# A minibinder for an Actinomycetes AAA family ATPase

The target is an AAA family ATPase from Actinomycetes.

Target sequence: MSGHLTLTGRRTLVVEGCDGVGKTTLATRLAQDHGFTFVHSPRTPDHLDLAGRYRELLDRPGLLVLDRCFLSELVYGPLLRGRSRITWAQAIDLAEAVVARDGAFLHLTAPPTVIQQRLHQRDGQSAELAEVTALVASYQRVFDALASYCPVETIDTTSTGLPPARQASPVPQQTPPRAH

Starting binder: NEEALELLEALQEKAKREGSPEAYFSFYRILIVAAKNLGLSPEEIEELKEEYKEFMEENGVDVEELEKFLQ

All structures and binding effects here are computed, not measured.

## Positions along both helices

The first candidate combines E3H in binder helix 1 with N37L in helix 2. E3 rests on target T87 and hydrogen-bonds to the backbone of target W88, while N37 touches and hydrogen-bonds to W88 itself. With both replacements, recognition is predicted to deteriorate sharply relative to the parent, meaning the best design so far. No reliable pose emerges, and neither replacement can be blamed alone.

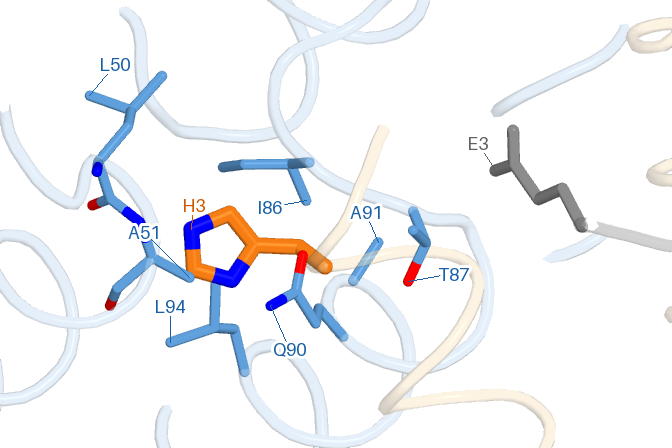
E3H on the parent's pose near target I86, T87 and Q90, with the old side chain gray, the new one orange and target residues blue. Only one of the repeated predictions is pictured each time, with dashes for its possible hydrogen bonds; only those that persist from model to model count as bonds in the text.

S26A removes a helix 2 hydroxyl from a residue that only grazes target S148. The candidate is predicted to underperform the parent badly. Its placement becomes uncertain, which so faint a contact does not explain.

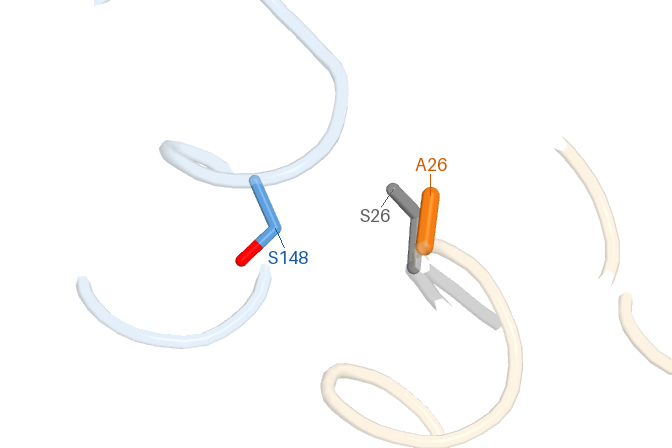
S26A on the parent's pose, beside target S148.

Next come A10Y and R29S together. A10, in helix 1, brushes target A89, and R29, in helix 2, hydrogen-bonds to target S148. This binder is expected to stick far less well than the parent. Y10 lies against A89 and bonds to target D93, but S29 hardly reaches S148. The pose shifts, and binder K14 loses its contact with target I92 and its salt bridge to D93, which may outweigh the new bond.

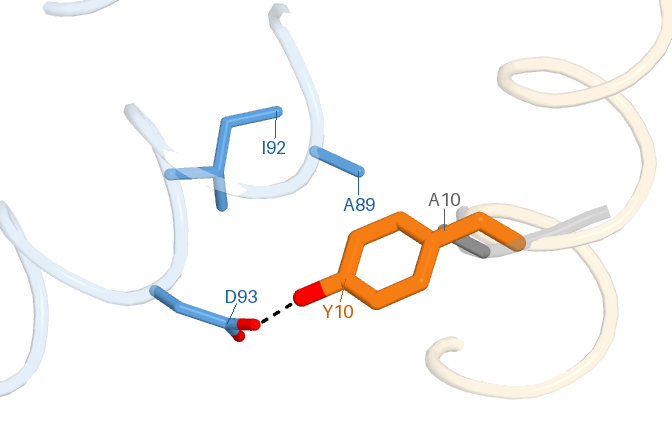
A10Y with target A89, I92 and D93.

## Around target S148 and Y149

E22H changes a helix 2 residue with no lasting target contact. In the model, this variant looks like a better binder, and it becomes the parent. H22 hydrogen-bonds to the backbone of target S148, plausibly because histidine can donate a bond where glutamate normally cannot. Binder S26 and F69 also engage S148, and N37 gains a bond to the backbone of target L74.

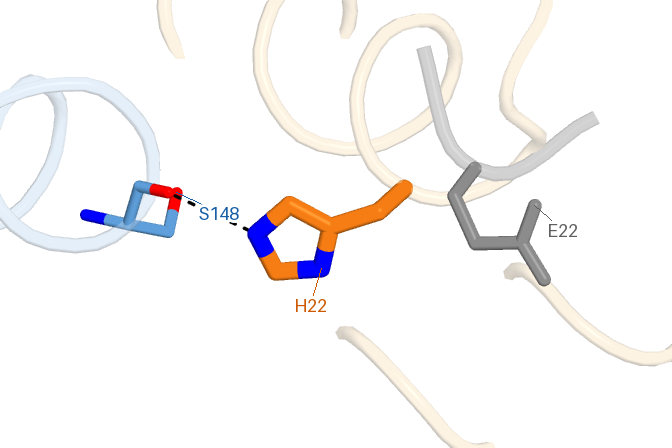
E22H beside target S148.

R29K alters a residue that now bonds to the backbone of target D144. Modeled binding appears essentially unaffected, so the parent stays. K29 keeps the positive charge but only skims target D144, A145 and S148, suggesting that the backbone bond contributes little.

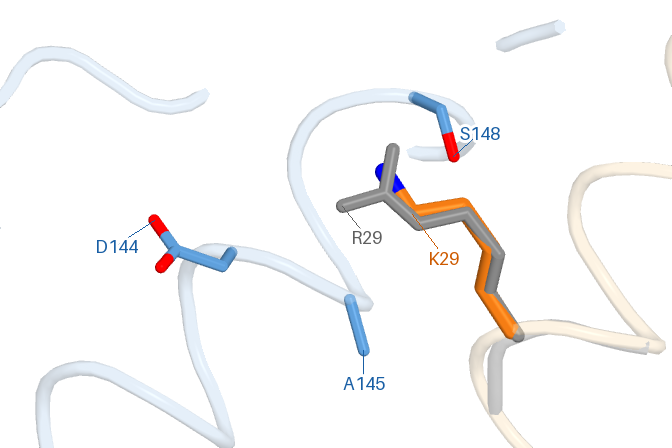
R29K with target D144, A145 and S148.

E18L replaces a helix 1 glutamate that hydrogen-bonds to target Y149 but sits near the like charge of target E96. The predicted verdict is impairment. L18 scarcely meets Y149, binder K14 stops packing against E96, and R29 loses its D144 bond. These losses seem to exceed any relief from repulsion.

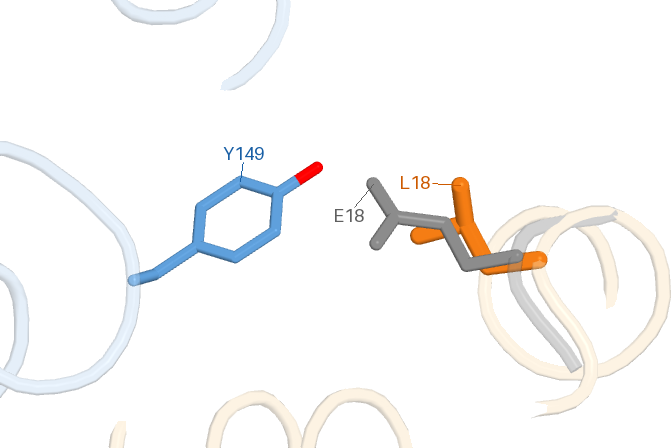
E18L beside target Y149.

## The patch around target W88

L7K changes a helix 1 leucine nestled against target W88 and A89. Should it be made, recognition is expected to fall steeply. The model finds no dependable pose, probably because a charged group suits this nonpolar contact poorly.

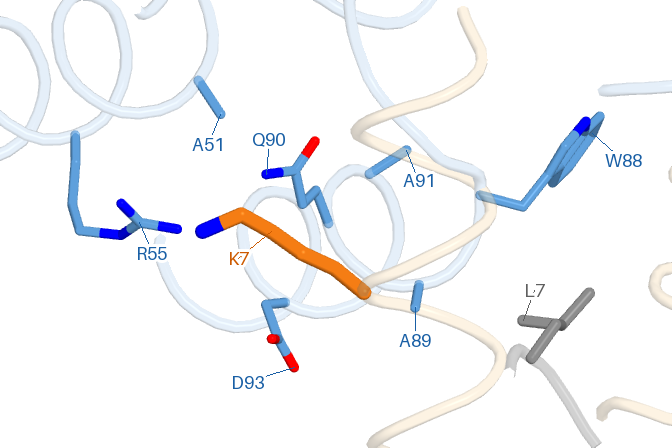
L7K on the parent's pose, near target W88, A89 and D93.

A34F and N37I are tried together in helix 2. Both original residues touch target W88, and N37 also bonds to it and to the target's L74 backbone. The candidate's computed performance is far below the parent's, with no clear placement. Added bulk, lost hydrogen bonds or both could be responsible.

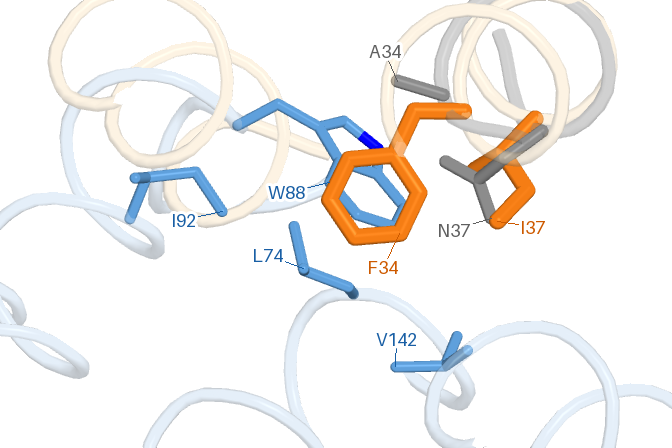
A34F and N37I on the parent's pose, with target L74, W88, I92 and V142.

L38F enlarges another helix 2 residue lying against target W88. This binder is predicted to hold on much more weakly. F38 makes no stable contact, binder E3 lets go of target T87 and W88, and K14 stops packing against target E96. The rigid ring apparently cannot fit as leucine does.

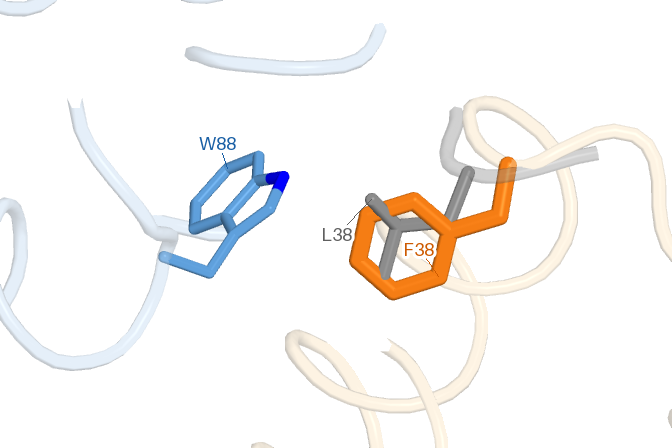
L38F beside target W88.

E3H appears again, now with L38I. E3 holds target T87 and the W88 backbone, while L38 leans on W88. The modeled variant looks like a far worse binder. Neither new residue keeps a persistent contact, and binder L7 leaves W88 and A89. Fresh packing by binder K14, F27 and I30 does not appear to compensate, though the two replacements' effects cannot be separated.

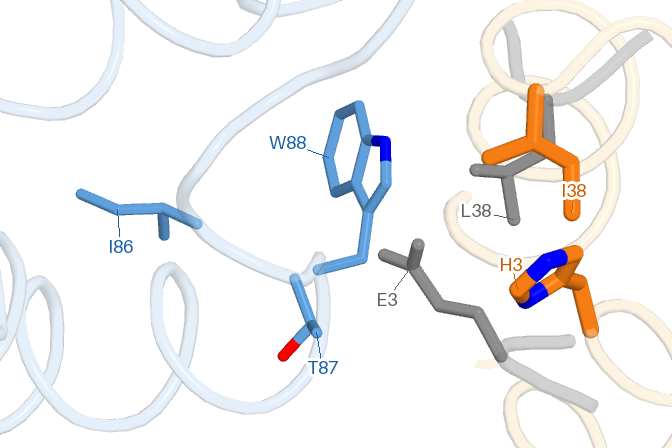
E3H and L38I with target I86, T87 and W88.

N37F exchanges the asparagine that bonds to target W88 and the L74 backbone for an aromatic ring. It appears to enhance modeled binding, and this candidate becomes the parent. F37 packs against target V75, W88, S138 and V142. Covering this largely nonpolar surface is probably worth more than the hydrogen bonds given up.

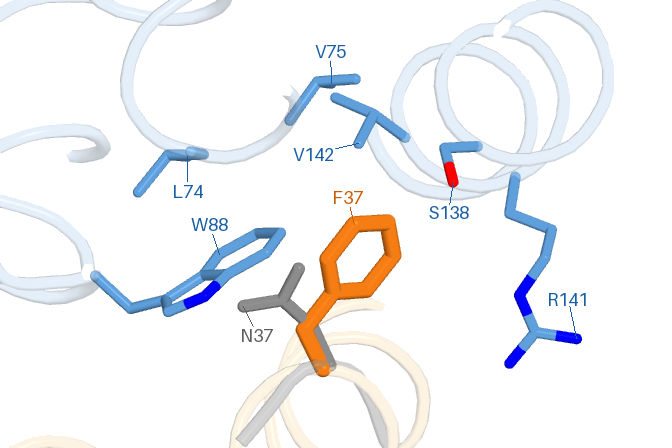
N37F with target L74, V75, W88, S138, R141 and V142.

L7F puts a ring where leucine meets target W88 and A89. The computed verdict is severe impairment, with no trustworthy pose. Taken with L7K, this suggests that the position needs leucine's shape as well as its nonpolar character.

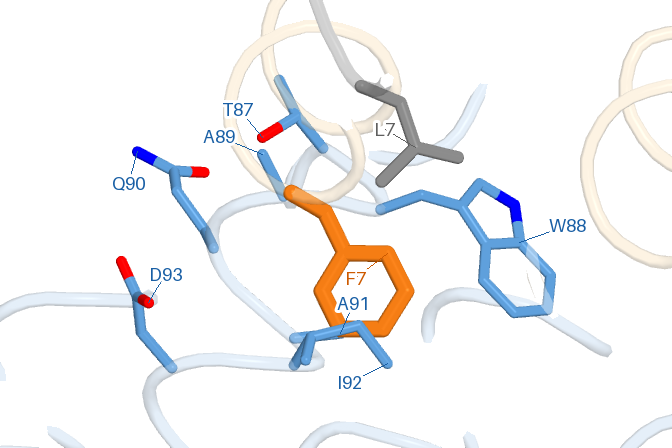
L7F on the parent's pose, near target T87, W88, A89 and I92.

A34G removes the methyl group that touches target W88. Should this change be made, predicted recognition deteriorates greatly. The binder has no well-defined position, perhaps because glycine both leaves a gap and destabilizes the helix.

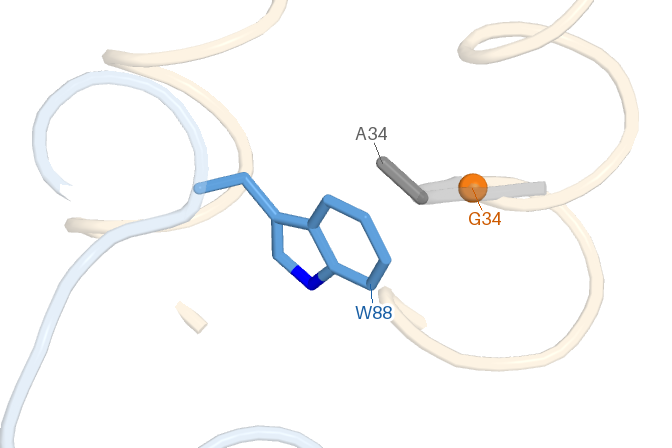
A34G on the parent's pose, beside target W88.

## The binding face of helix 2

V33H changes a valine seated against target R141 and A145. The candidate is predicted to underperform the parent by a wide margin. H33 keeps A145 but not R141, and binder H22 loses its bond to target S148. A larger, polar ring may keep the helix from settling closely.

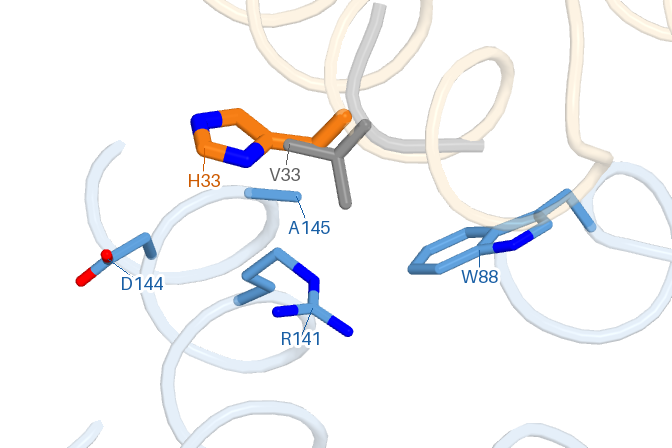
V33H with target W88, R141, D144 and A145.

H22D replaces the histidine bonded to the backbone of target S148. This binder is expected to stick much worse, and no convincing pose is found. Like the original glutamate, aspartate is a poor donor, and its shorter reach may further weaken the fit.

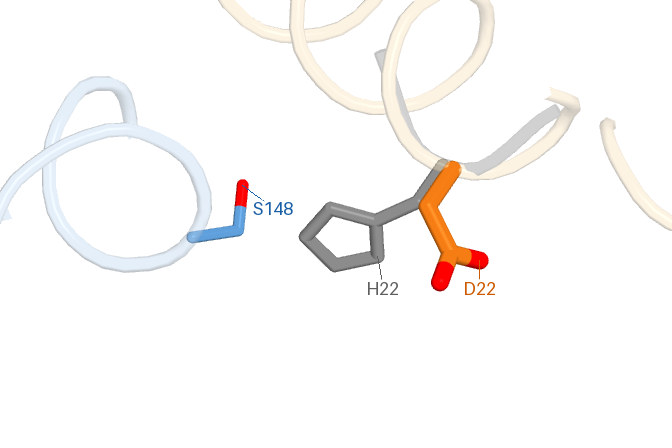
H22D on the parent's pose, beside target S148.

A34F is now tried alone, enlarging the alanine against target W88. By prediction, the variant looks like a much poorer binder. F34 touches W88 and target I92, and binder E18 gains packing with target Y149, but E3 and S26 lose their bonds to target W88 and S148. The ring may wedge the surfaces apart. Alongside A34G, this points to a space sized for alanine.

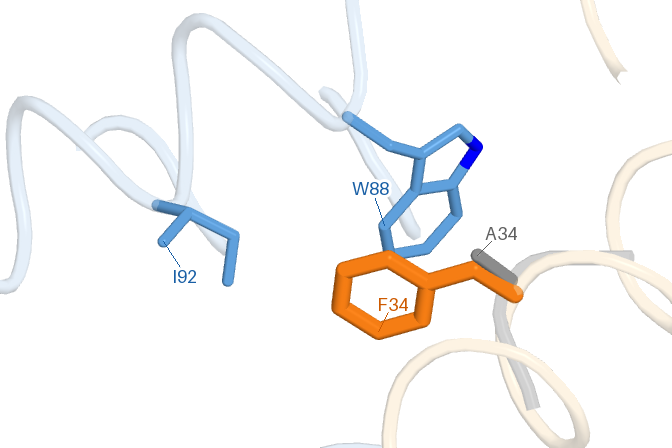
A34F with target W88 and I92.

F27L is paired with R29K. F27 lies against target Y149, while R29 now only brushes target D144, A145 and S148. The pair appears to enhance computed binding and is carried forward. L27 retains Y149, K29 hydrogen-bonds to S148, and binder L11 reaches target I92, although E18 loses its bond to Y149 and S26 loses a bond to S148. The smaller leucine may allow closer seating, but R29K was tried alone only in an earlier parent, so the credit cannot be divided.

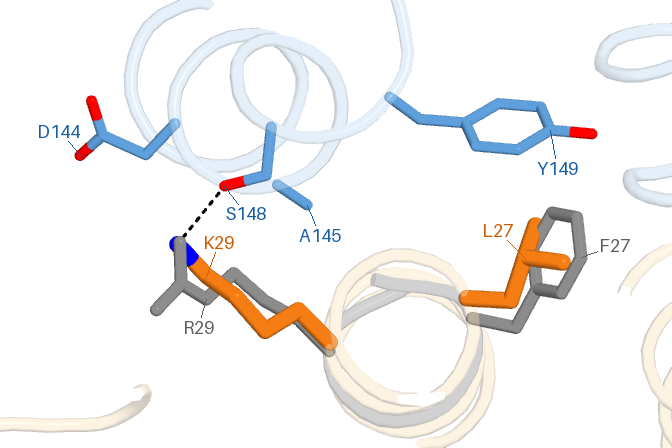
F27L and R29K with target D144, A145, S148 and Y149.

## The interface as a whole

The best design carries E22H, F27L, R29K and N37F. It is predicted to bind far better than the starting binder, with a confidently modeled interface.

Final binder: NEEALELLEALQEKAKREGSPHAYFSLYKILIVAAKFLGLSPEEIEELKEEYKEFMEENGVDVEELEKFLQ

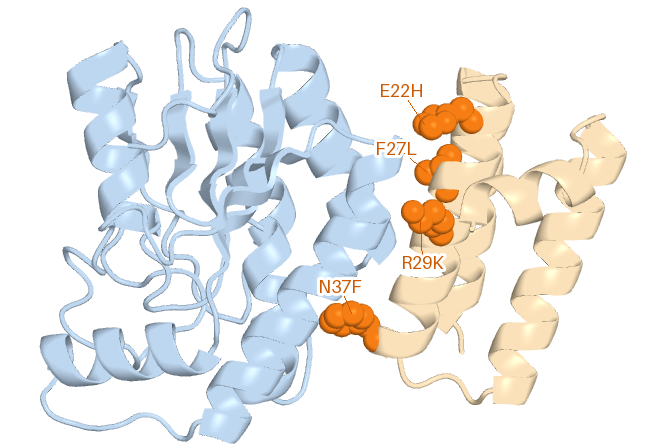
The final complex, with the target pale blue, the binder pale orange and side chains that differ from the start as orange spheres.

The predictions favor closely fitted nonpolar side chains around target W88: leucine at binder positions 7 and 38, alanine at 34, and phenylalanine at 37, where the ring also reaches target S138 and V142. Binder V33 covers target R141 and A145, while L11, L27 and I30 together cover target I92 and Y149.

Polar contacts frame this core. The models favor histidine at binder position 22 and serine at 26, both bonded to the target's S148 backbone, and accept lysine or arginine at 29. Binder E3 holds the W88 backbone, though it was never changed alone. Binder K14 and R17 supply positive charge for the target's acidic D93 and E96 patch.

The predictions argue against phenylalanine at binder positions 7, 34 and 38, lysine at 7, glycine at 34, histidine at 33, acidic residues at 22, alanine at 26 and leucine at 18. Of the single replacements that add an aromatic ring near W88, they favor only the one at position 37.